Interviewer: The target is a RelE/ParE family toxin from a type II toxin-antitoxin system in Alphaproteobacteria.
Target sequence: MLELVITKPAERHLEAIAAWTIKHWGQAQLETYKGGLENALVALMNNPHIGQNASDVRIGYRKYFIQDYWIYYEVTREAVIVHAFLHGRQNPSEHL
Starting nanobody sequence: QVQLQESGGGLVQPGGSLRLSCAASGFTKFTKGMRWYRQAPGEEREFVAFIFLRSGSTNYADSVKGRFTISRDNGKNTLYLQMNSLKPEDTAVYFCVARVGPLGFSWGQGTQVTVSS

Backbone model:
Amino acid sequence: MLELVITKPAERHLEAIAAWTIKHWGQAQLETYKGGLENALVALMNNPHIGQNASDVRIGYRKYFIQDYWIYYEVTREAVIVHAFLHGRQNPSEHL
Amino acid sequence: QVQLQESGGGLVQPGGSLRLSCAASGFTKFTKGMRWYRQAPGEEREFVAFIFLRSGSTNYADSVKGRFTISRDNGKNTLYLQMNSLKPEDTAVYFCVARVGPLGFSWGQGTQVTVSS
């Protein structure tokens, strides 16, 4: 299982998603979303190739869809590096 | 359960050195590396340094590169931060940090470092 690195921009995306989810759906839905997200991150740490190629956004990037969000990441020998969590309607080139 | 205990903080003059220690135990399968963070009064917590436990590879914040060295002790689960050429800007509470889940971190209580003449 690889190490997980979440960049500062990606952390800010998570904070925004959490705030939005609490505001519109409440704490219980936030916990449900966090559980699904954690399972997706574990899956990527175990096998980062389950994501799609995202080199059209940036060379070397991959993407993985979970619920309404794309996880944009890259893979090194030792880590999965998460650069963004973007809603499926967002333009990745404006946020990456 | 992860337990983290920092030590080695104190008062030092600019240009001086300190070595911080973190006694660590109870790592999870998610704990592939160890981190130092710091927090100055009124500031957000700031990344300082990272070490991969298996390979020993390291990463540093730009503000500390060349002055700070993260390391670990073989067989004792002790994490170190050697801080040289200290500046007033390095004044902060320093935290030892371990990942305990995909989104979860465990933080030590912190140790105060004060750089003042």
Every structure and binding effect discussed here is computed, not measured, and would need experiments to confirm it. Numbering runs straight along each chain. If S55A were made in the nanobody's CDR2, would binding to the target suffer?

Designer: Yes, binding is predicted to suffer, by a plain but not drastic margin. In the starting design, S55 hydrogen-bonds to the target's E78, which sits in a loop. With A55 the model no longer places this residue with confidence. Alanine has no polar group in its side chain, so the likely cost is that hydrogen bond. The starting design remains the working design.

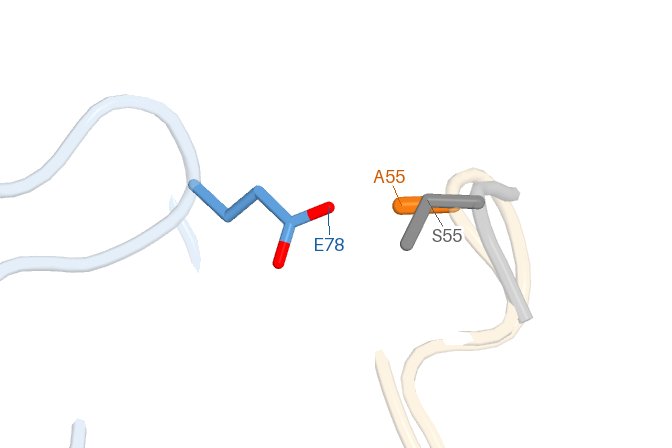
S55A, with the old side chain in gray, the new one in orange and the target's E78 in blue. In every panel, a dashed line is a polar contact in that particular model; the description keeps to bonds found in a majority of the models.

Interviewer: Next come three substitutions together in CDR1: K29A, T31R and K32V. What's the binding verdict?

Designer: Favorable: stronger binding is predicted, and all three are carried forward. K29 lies against the target's first residue, M1, and A29 keeps only a trace of that contact. Position 31 has no steady contact with the target as either threonine or arginine. K32 touches M1 and E3, while V32 touches both and reaches L2 as well. A nonpolar valine plausibly suits M1 and L2, but the three changes arrive together, so none can be credited alone.

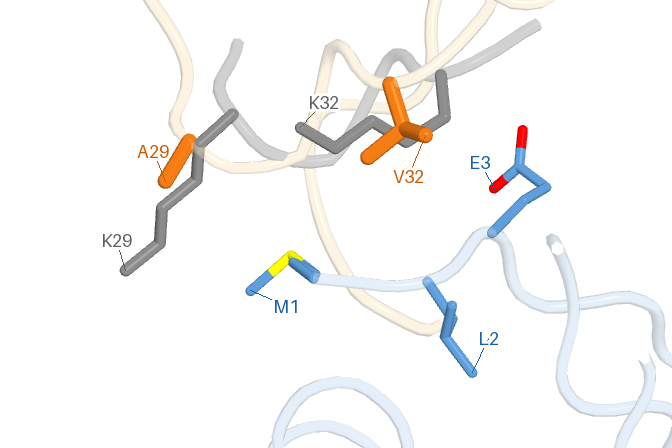
K32V and K29A, with the target's M1, L2 and E3.

Interviewer: Now A29M in CDR1 with F52T in CDR2. Is the pair likely to be harmful to binding?

Designer: Yes, likely harmful, and the predicted loss is large. A29 hardly meets M1 in the working design, whereas F52 lies against the target's E3 and E78. With the substitutions, neither M29 nor T52 has a placement the model can vouch for. Threonine is much smaller than phenylalanine, so lost contact surface at position 52 is a reasonable suspicion, though the pair doesn't separate the two effects. The working design stays as it is.

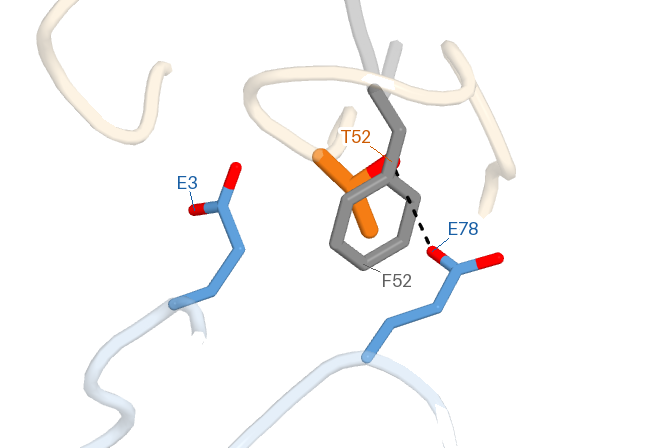
F52T, with the target's E3 and E78.

Interviewer: Describe how the R35I variant, a single substitution in CDR1, binds the target compared with the working design.

Designer: It is predicted to bind far more weakly. R35 forms a salt bridge with E3, on a strand of the target. Isoleucine carries no charge and cannot replace that bridge, which probably explains much of the loss. The model has no trustworthy position for I35. Because this substitution is made alone, the result speaks directly for arginine over isoleucine here. R35 stays.

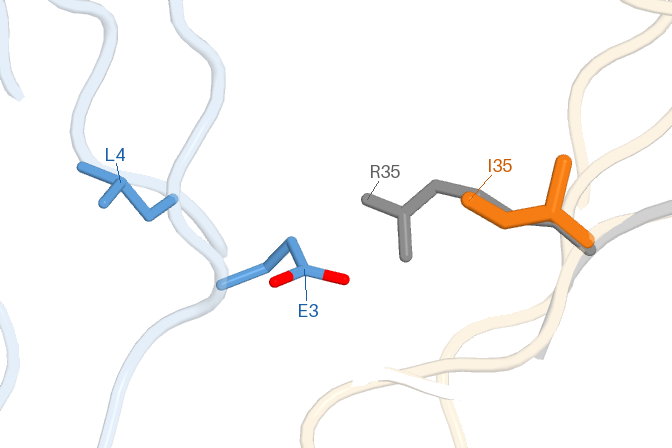
R35I, laid onto the earlier design's pose, with the target's E3 and L4.

Interviewer: If F50S were made in CDR2, would binding to the target suffer?

Designer: Yes, and the model expects it to suffer badly. F50 rests against E3, and the model can't settle S50 at the interface. Serine is both smaller and more polar than phenylalanine, so it probably gives up contact that the larger, nonpolar side chain supplies. This is another single substitution, so the loss belongs to it. F50 remains in the working design.

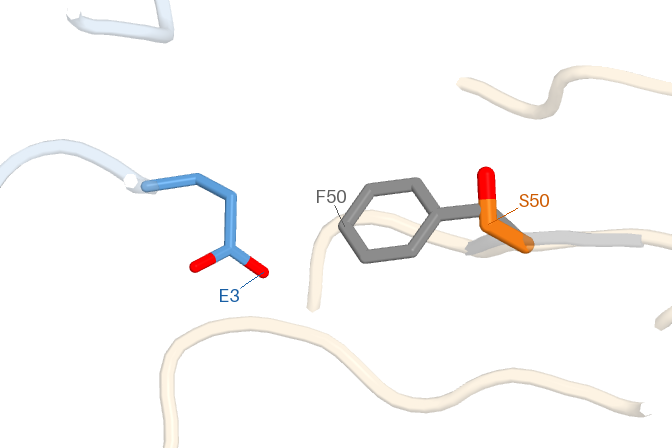
F50S, laid onto the earlier design's pose, with the target's E3.

Interviewer: Three substitutions again: F30Y and V32L in CDR1, and L103N in CDR3. What's the binding verdict?

Designer: Unfavorable: much weaker binding is predicted. F30 touches M1 and two residues of a target helix, V42 and M45. V32 touches M1, L2 and E3, and L103 sits against L37, E38 and L41 on the helices. None of the three replacements is placed reliably. Polar asparagine looks like a poor match for L37 and L41, but the trio can't show how much each change contributes. None is kept.

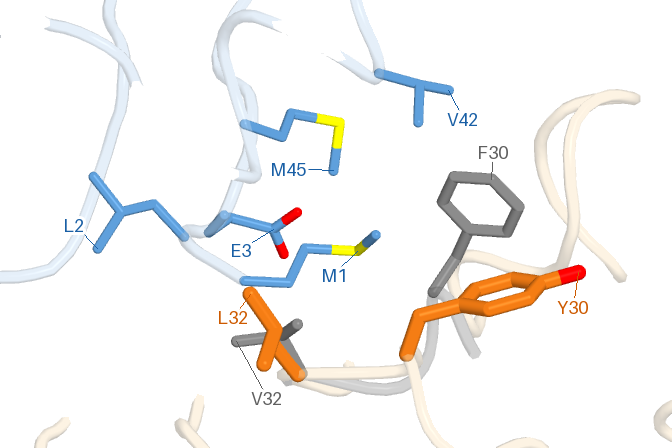
F30Y and V32L, laid onto the earlier design's pose, with the target's M1, L2, E3, V42 and M45.

Interviewer: Is S57Q in CDR2, combined with L103F in CDR3, likely to be harmful to binding?

Designer: Yes, likely harmful, with a large predicted drop. S57 makes only marginal contact with E78 at this stage, while L103 lies against L37, E38 and L41. The model is unsure where either Q57 or F103 goes. Both new side chains are bulkier, so crowding is possible, but the contacts don't establish it, nor do they say which substitution matters more. The working design is unchanged.

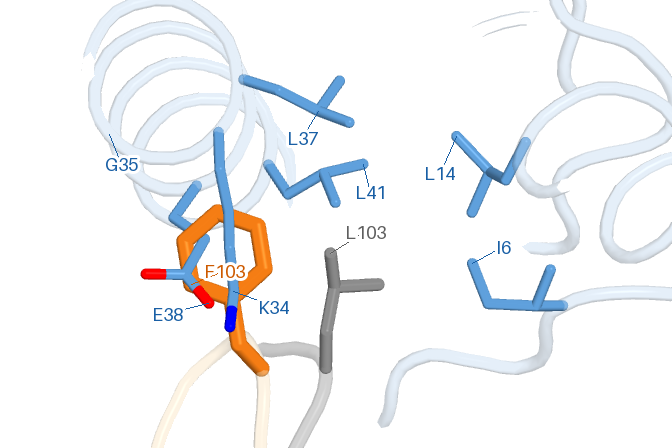
L103F, laid onto the earlier design's pose, with the target's I6, L14, K34, G35, L37, E38 and L41.

Interviewer: Back to position 50 in CDR2. Describe how the F50I variant binds the target compared with the working design.

Designer: It is predicted to bind more tightly, so I50 is carried forward. Isoleucine keeps the contact with E3 that phenylalanine makes. Elsewhere, R35 gains a hydrogen bond to the backbone of the target's L4, while V32 loses its contact with L2. A smaller side chain that is still nonpolar seems to suit this spot, which also fits the poor showing of serine. The extra R35 bond may help too.

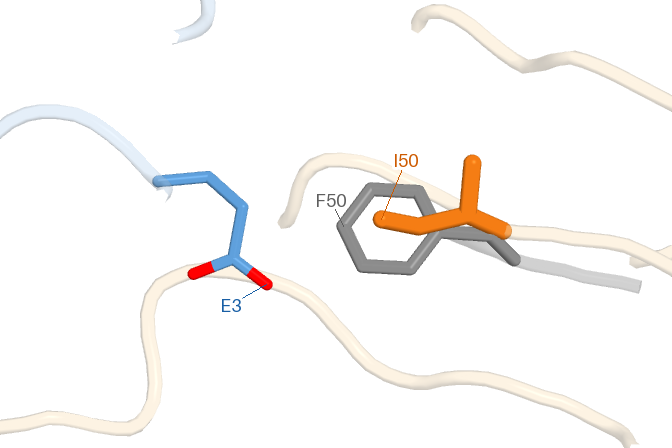
F50I, with the target's E3.

Interviewer: Next, G33S in CDR1, S57P in CDR2 and R99G in CDR3, all together. Would binding to the target suffer?

Designer: Yes, severely, according to the prediction. G33 just grazes E3, and S57 now hydrogen-bonds to E78 and lies against it. R99 does more: it forms a salt bridge with E3, touches L4 and hydrogen-bonds to L4's backbone. All three replacements lack a confident placement. Glycine has no side chain with which to do arginine's work, a likely part of the loss, though the other two changes may share the blame. All three original residues stay.

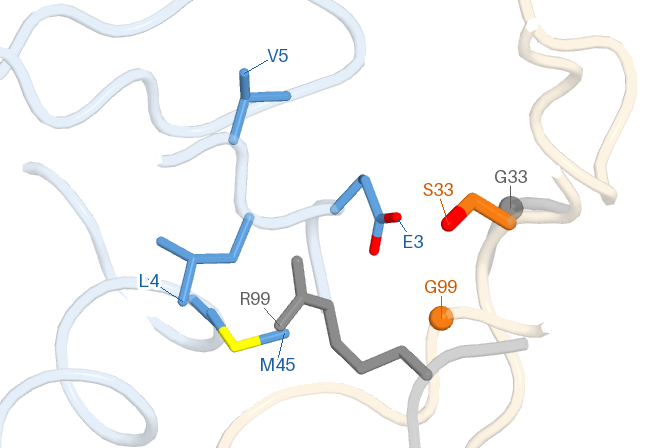
R99G and G33S, laid onto the earlier design's pose, with the target's E3, L4, V5 and M45.

Interviewer: What's the binding verdict on V32M in CDR1 together with R99K in CDR3?

Designer: Unfavorable: far weaker binding is predicted. V32 touches M1 and E3, and R99 holds E3 and L4 as before. The model commits to no position for M32 or K99. Lysine keeps the positive charge, so if R99K is contributing, charge alone isn't enough at position 99. The pairing with V32M keeps that uncertain. Neither substitution is adopted.

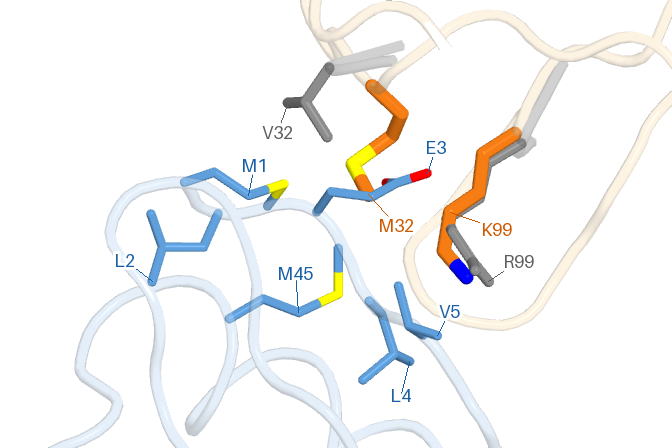
V32M and R99K, laid onto the earlier design's pose, with the target's M1, L2, E3, L4, V5 and M45.

Interviewer: Two CDR2 substitutions now, I50L and S57T. Is the pair likely to be harmful to binding?

Designer: No, likely neutral: the prediction shows no real change. I50 sits against E3, while L50 has only slight contact with E3 and V5. T57 keeps both the hydrogen bond to E78 and the contact with it. Threonine, like serine, has a hydroxyl group, which fits its easy acceptance. With no gain to justify a switch, the working design keeps I50 and S57.

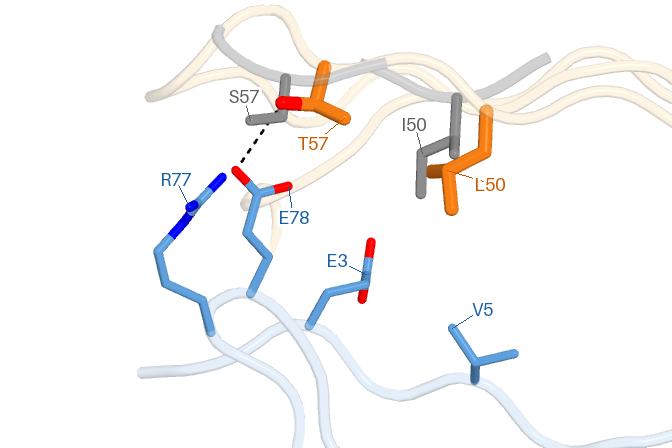
S57T and I50L, with the target's E3, V5, R77 and E78.

Interviewer: Describe how the variant with S55T in CDR2 and R99E in CDR3 binds the target compared with the working design.

Designer: It is predicted to bind much more weakly. S55 has only light contact with E78 in this comparison, while R99 still bridges to E3 and bonds to L4's backbone. Neither T55 nor E99 is placed with any certainty. R99E reverses the charge facing E3, so repulsion is the likeliest problem, although S55T comes along with it. Both original residues stay.

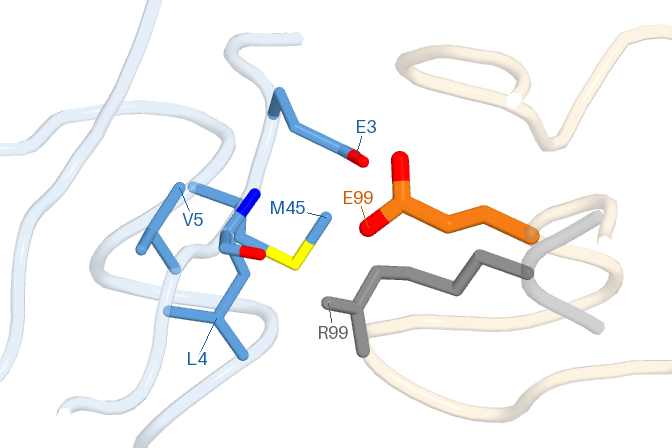
R99E, laid onto the earlier design's pose, with the target's E3, L4, V5 and M45.

Interviewer: If V32Y and R35K were made in CDR1, along with S55Y in CDR2, would binding to the target suffer?

Designer: Yes, binding is expected to suffer heavily. V32 touches M1 and E3, R35 has its salt bridge to E3 and its bond to L4's backbone, and S55 lightly meets E78. The model can't position any of the three newcomers dependably. K35 retains the charge, so the contacts offer no simple explanation, and the three effects can't be untangled. The working design carries on without them.

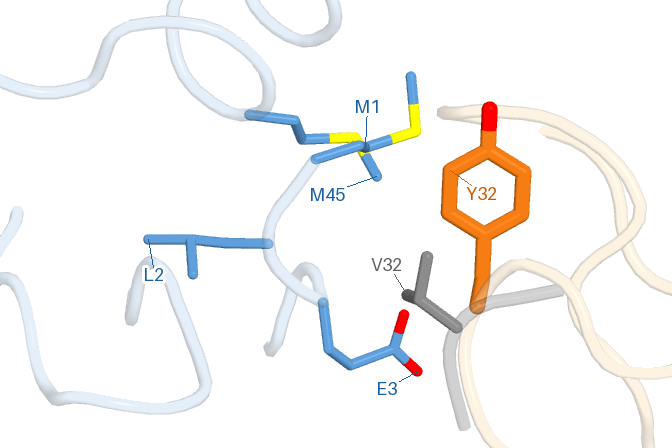
V32Y, laid onto the earlier design's pose, with the target's M1, L2, E3 and M45.

Interviewer: Two neighbors in CDR1 next: V32K and G33A. What's the binding verdict?

Designer: Indifferent: no real change is predicted. K32 touches M1 and E3, just as V32 does. A33 sits more fully against E3 than G33, and its backbone hydrogen-bonds to E3. F52 also picks up contact with A79. Those gains don't translate into predicted strength, and the contacts don't say why. The working design keeps V32 and G33.

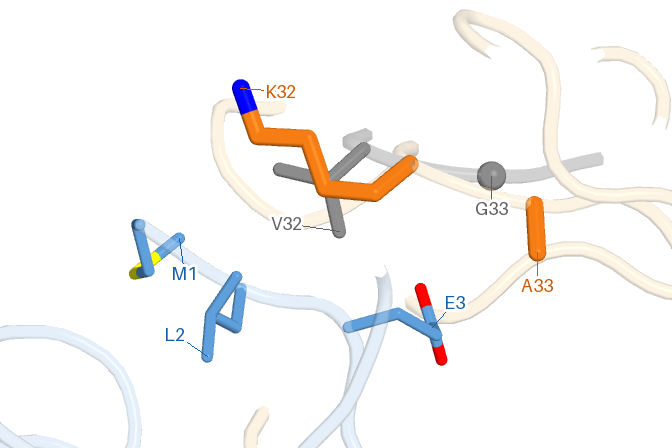
V32K and G33A, with the target's M1, L2 and E3.

Interviewer: Is G33A in CDR1, this time with G104E in CDR3, likely to be harmful to binding?

Designer: No, likely beneficial: stronger binding is predicted, and both substitutions are carried forward. A33 again lies against E3, where G33 makes only slight contact. G104 has no steady contact, and E104 ends up near the target's E38, which has the same negative charge. That proximity should not help by itself, so the contacts leave E104's role unexplained. The extra contact from A33 is the more natural reason, but the pair doesn't prove it.

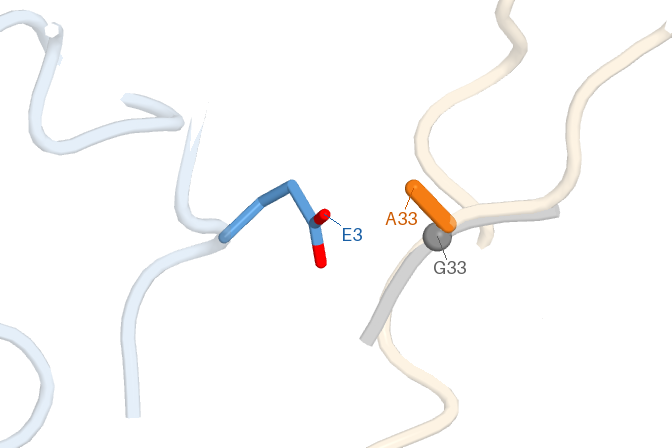
G33A, with the target's E3.

Interviewer: And S55R in CDR2 with R99M in CDR3: describe how that variant binds the target compared with the working design.

Designer: It is predicted to bind far more weakly. S55 hydrogen-bonds to E78, and R99 again holds E3 and L4. Neither R55 nor M99 gets a position the model trusts. Methionine is uncharged and can't form the salt bridge to E3, a probable source of trouble, though S55R could add to it. Both substitutions are left out.

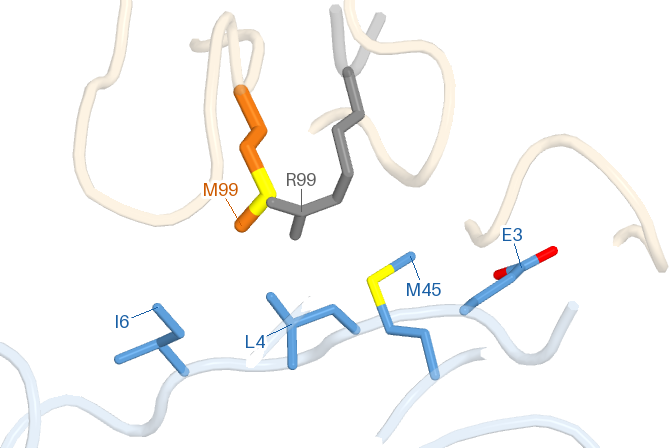
R99M, with the target's E3, L4, I6 and M45.

Interviewer: So which design finishes as the best?

Designer: The one carrying K29A, T31R, K32V, G33A, F50I and G104E. It is predicted to bind far better than the starting nanobody, and its modelled interface is confident.
Final nanobody sequence: QVQLQESGGGLVQPGGSLRLSCAASGFTAFRVAMRWYRQAPGEEREFVAIIFLRSGSTNYADSVKGRFTISRDNGKNTLYLQMNSLKPEDTAVYFCVARVGPLEFSWGQGTQVTVSS

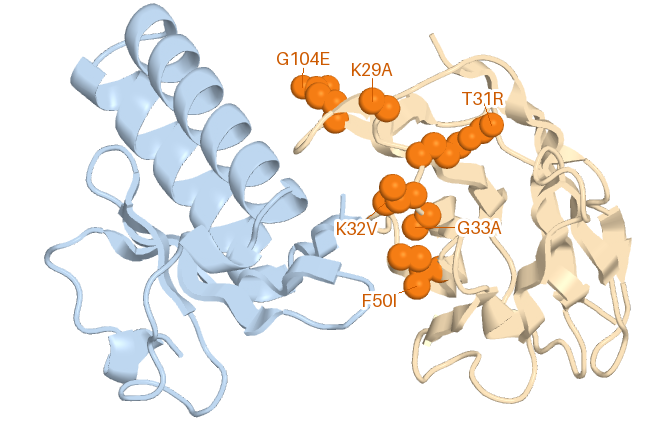
The whole final complex, with the target in pale blue, the binder in pale orange and the side chains that differ from the start as orange spheres.

Interviewer: What does this target want from a binder?

Designer: Above all, the predictions favor positive charge facing E3. R35 and R99 both bridge to it and bond to L4's backbone. Replacing R35 with isoleucine alone is very costly, and every design that changes R99, whether to glycine, lysine, glutamate or methionine, fares far worse, though always with another substitution present. Keeping both arginines is the safest reading, since even the lysine versions fail in company.

Around them, the predictions favor nonpolar side chains. F30 meets M1, V42 and M45; P102 and L103 cover the helix around E38 and L41; F52 lies against E3 and E78. P102 is never varied, and changes at the other three are tested only in groups, all of which do badly. At position 50, isoleucine is preferred to phenylalanine, serine is poor, and leucine passes when paired with S57T.

Near E78, small hydroxyl side chains look best. S55 is better than alanine, and position 57 accepts serine or threonine. Larger residues at 55, and glutamine or proline at 57, appear only in failing combinations.

Position 32 seems more forgiving, with valine and lysine both workable in their settings. Alanine at 33 is promising but not isolated, and E104 remains a puzzle beside E38. What to avoid, on these predictions, is losing either arginine, putting negative charge opposite E3, or trading the nonpolar contacts for small or polar side chains.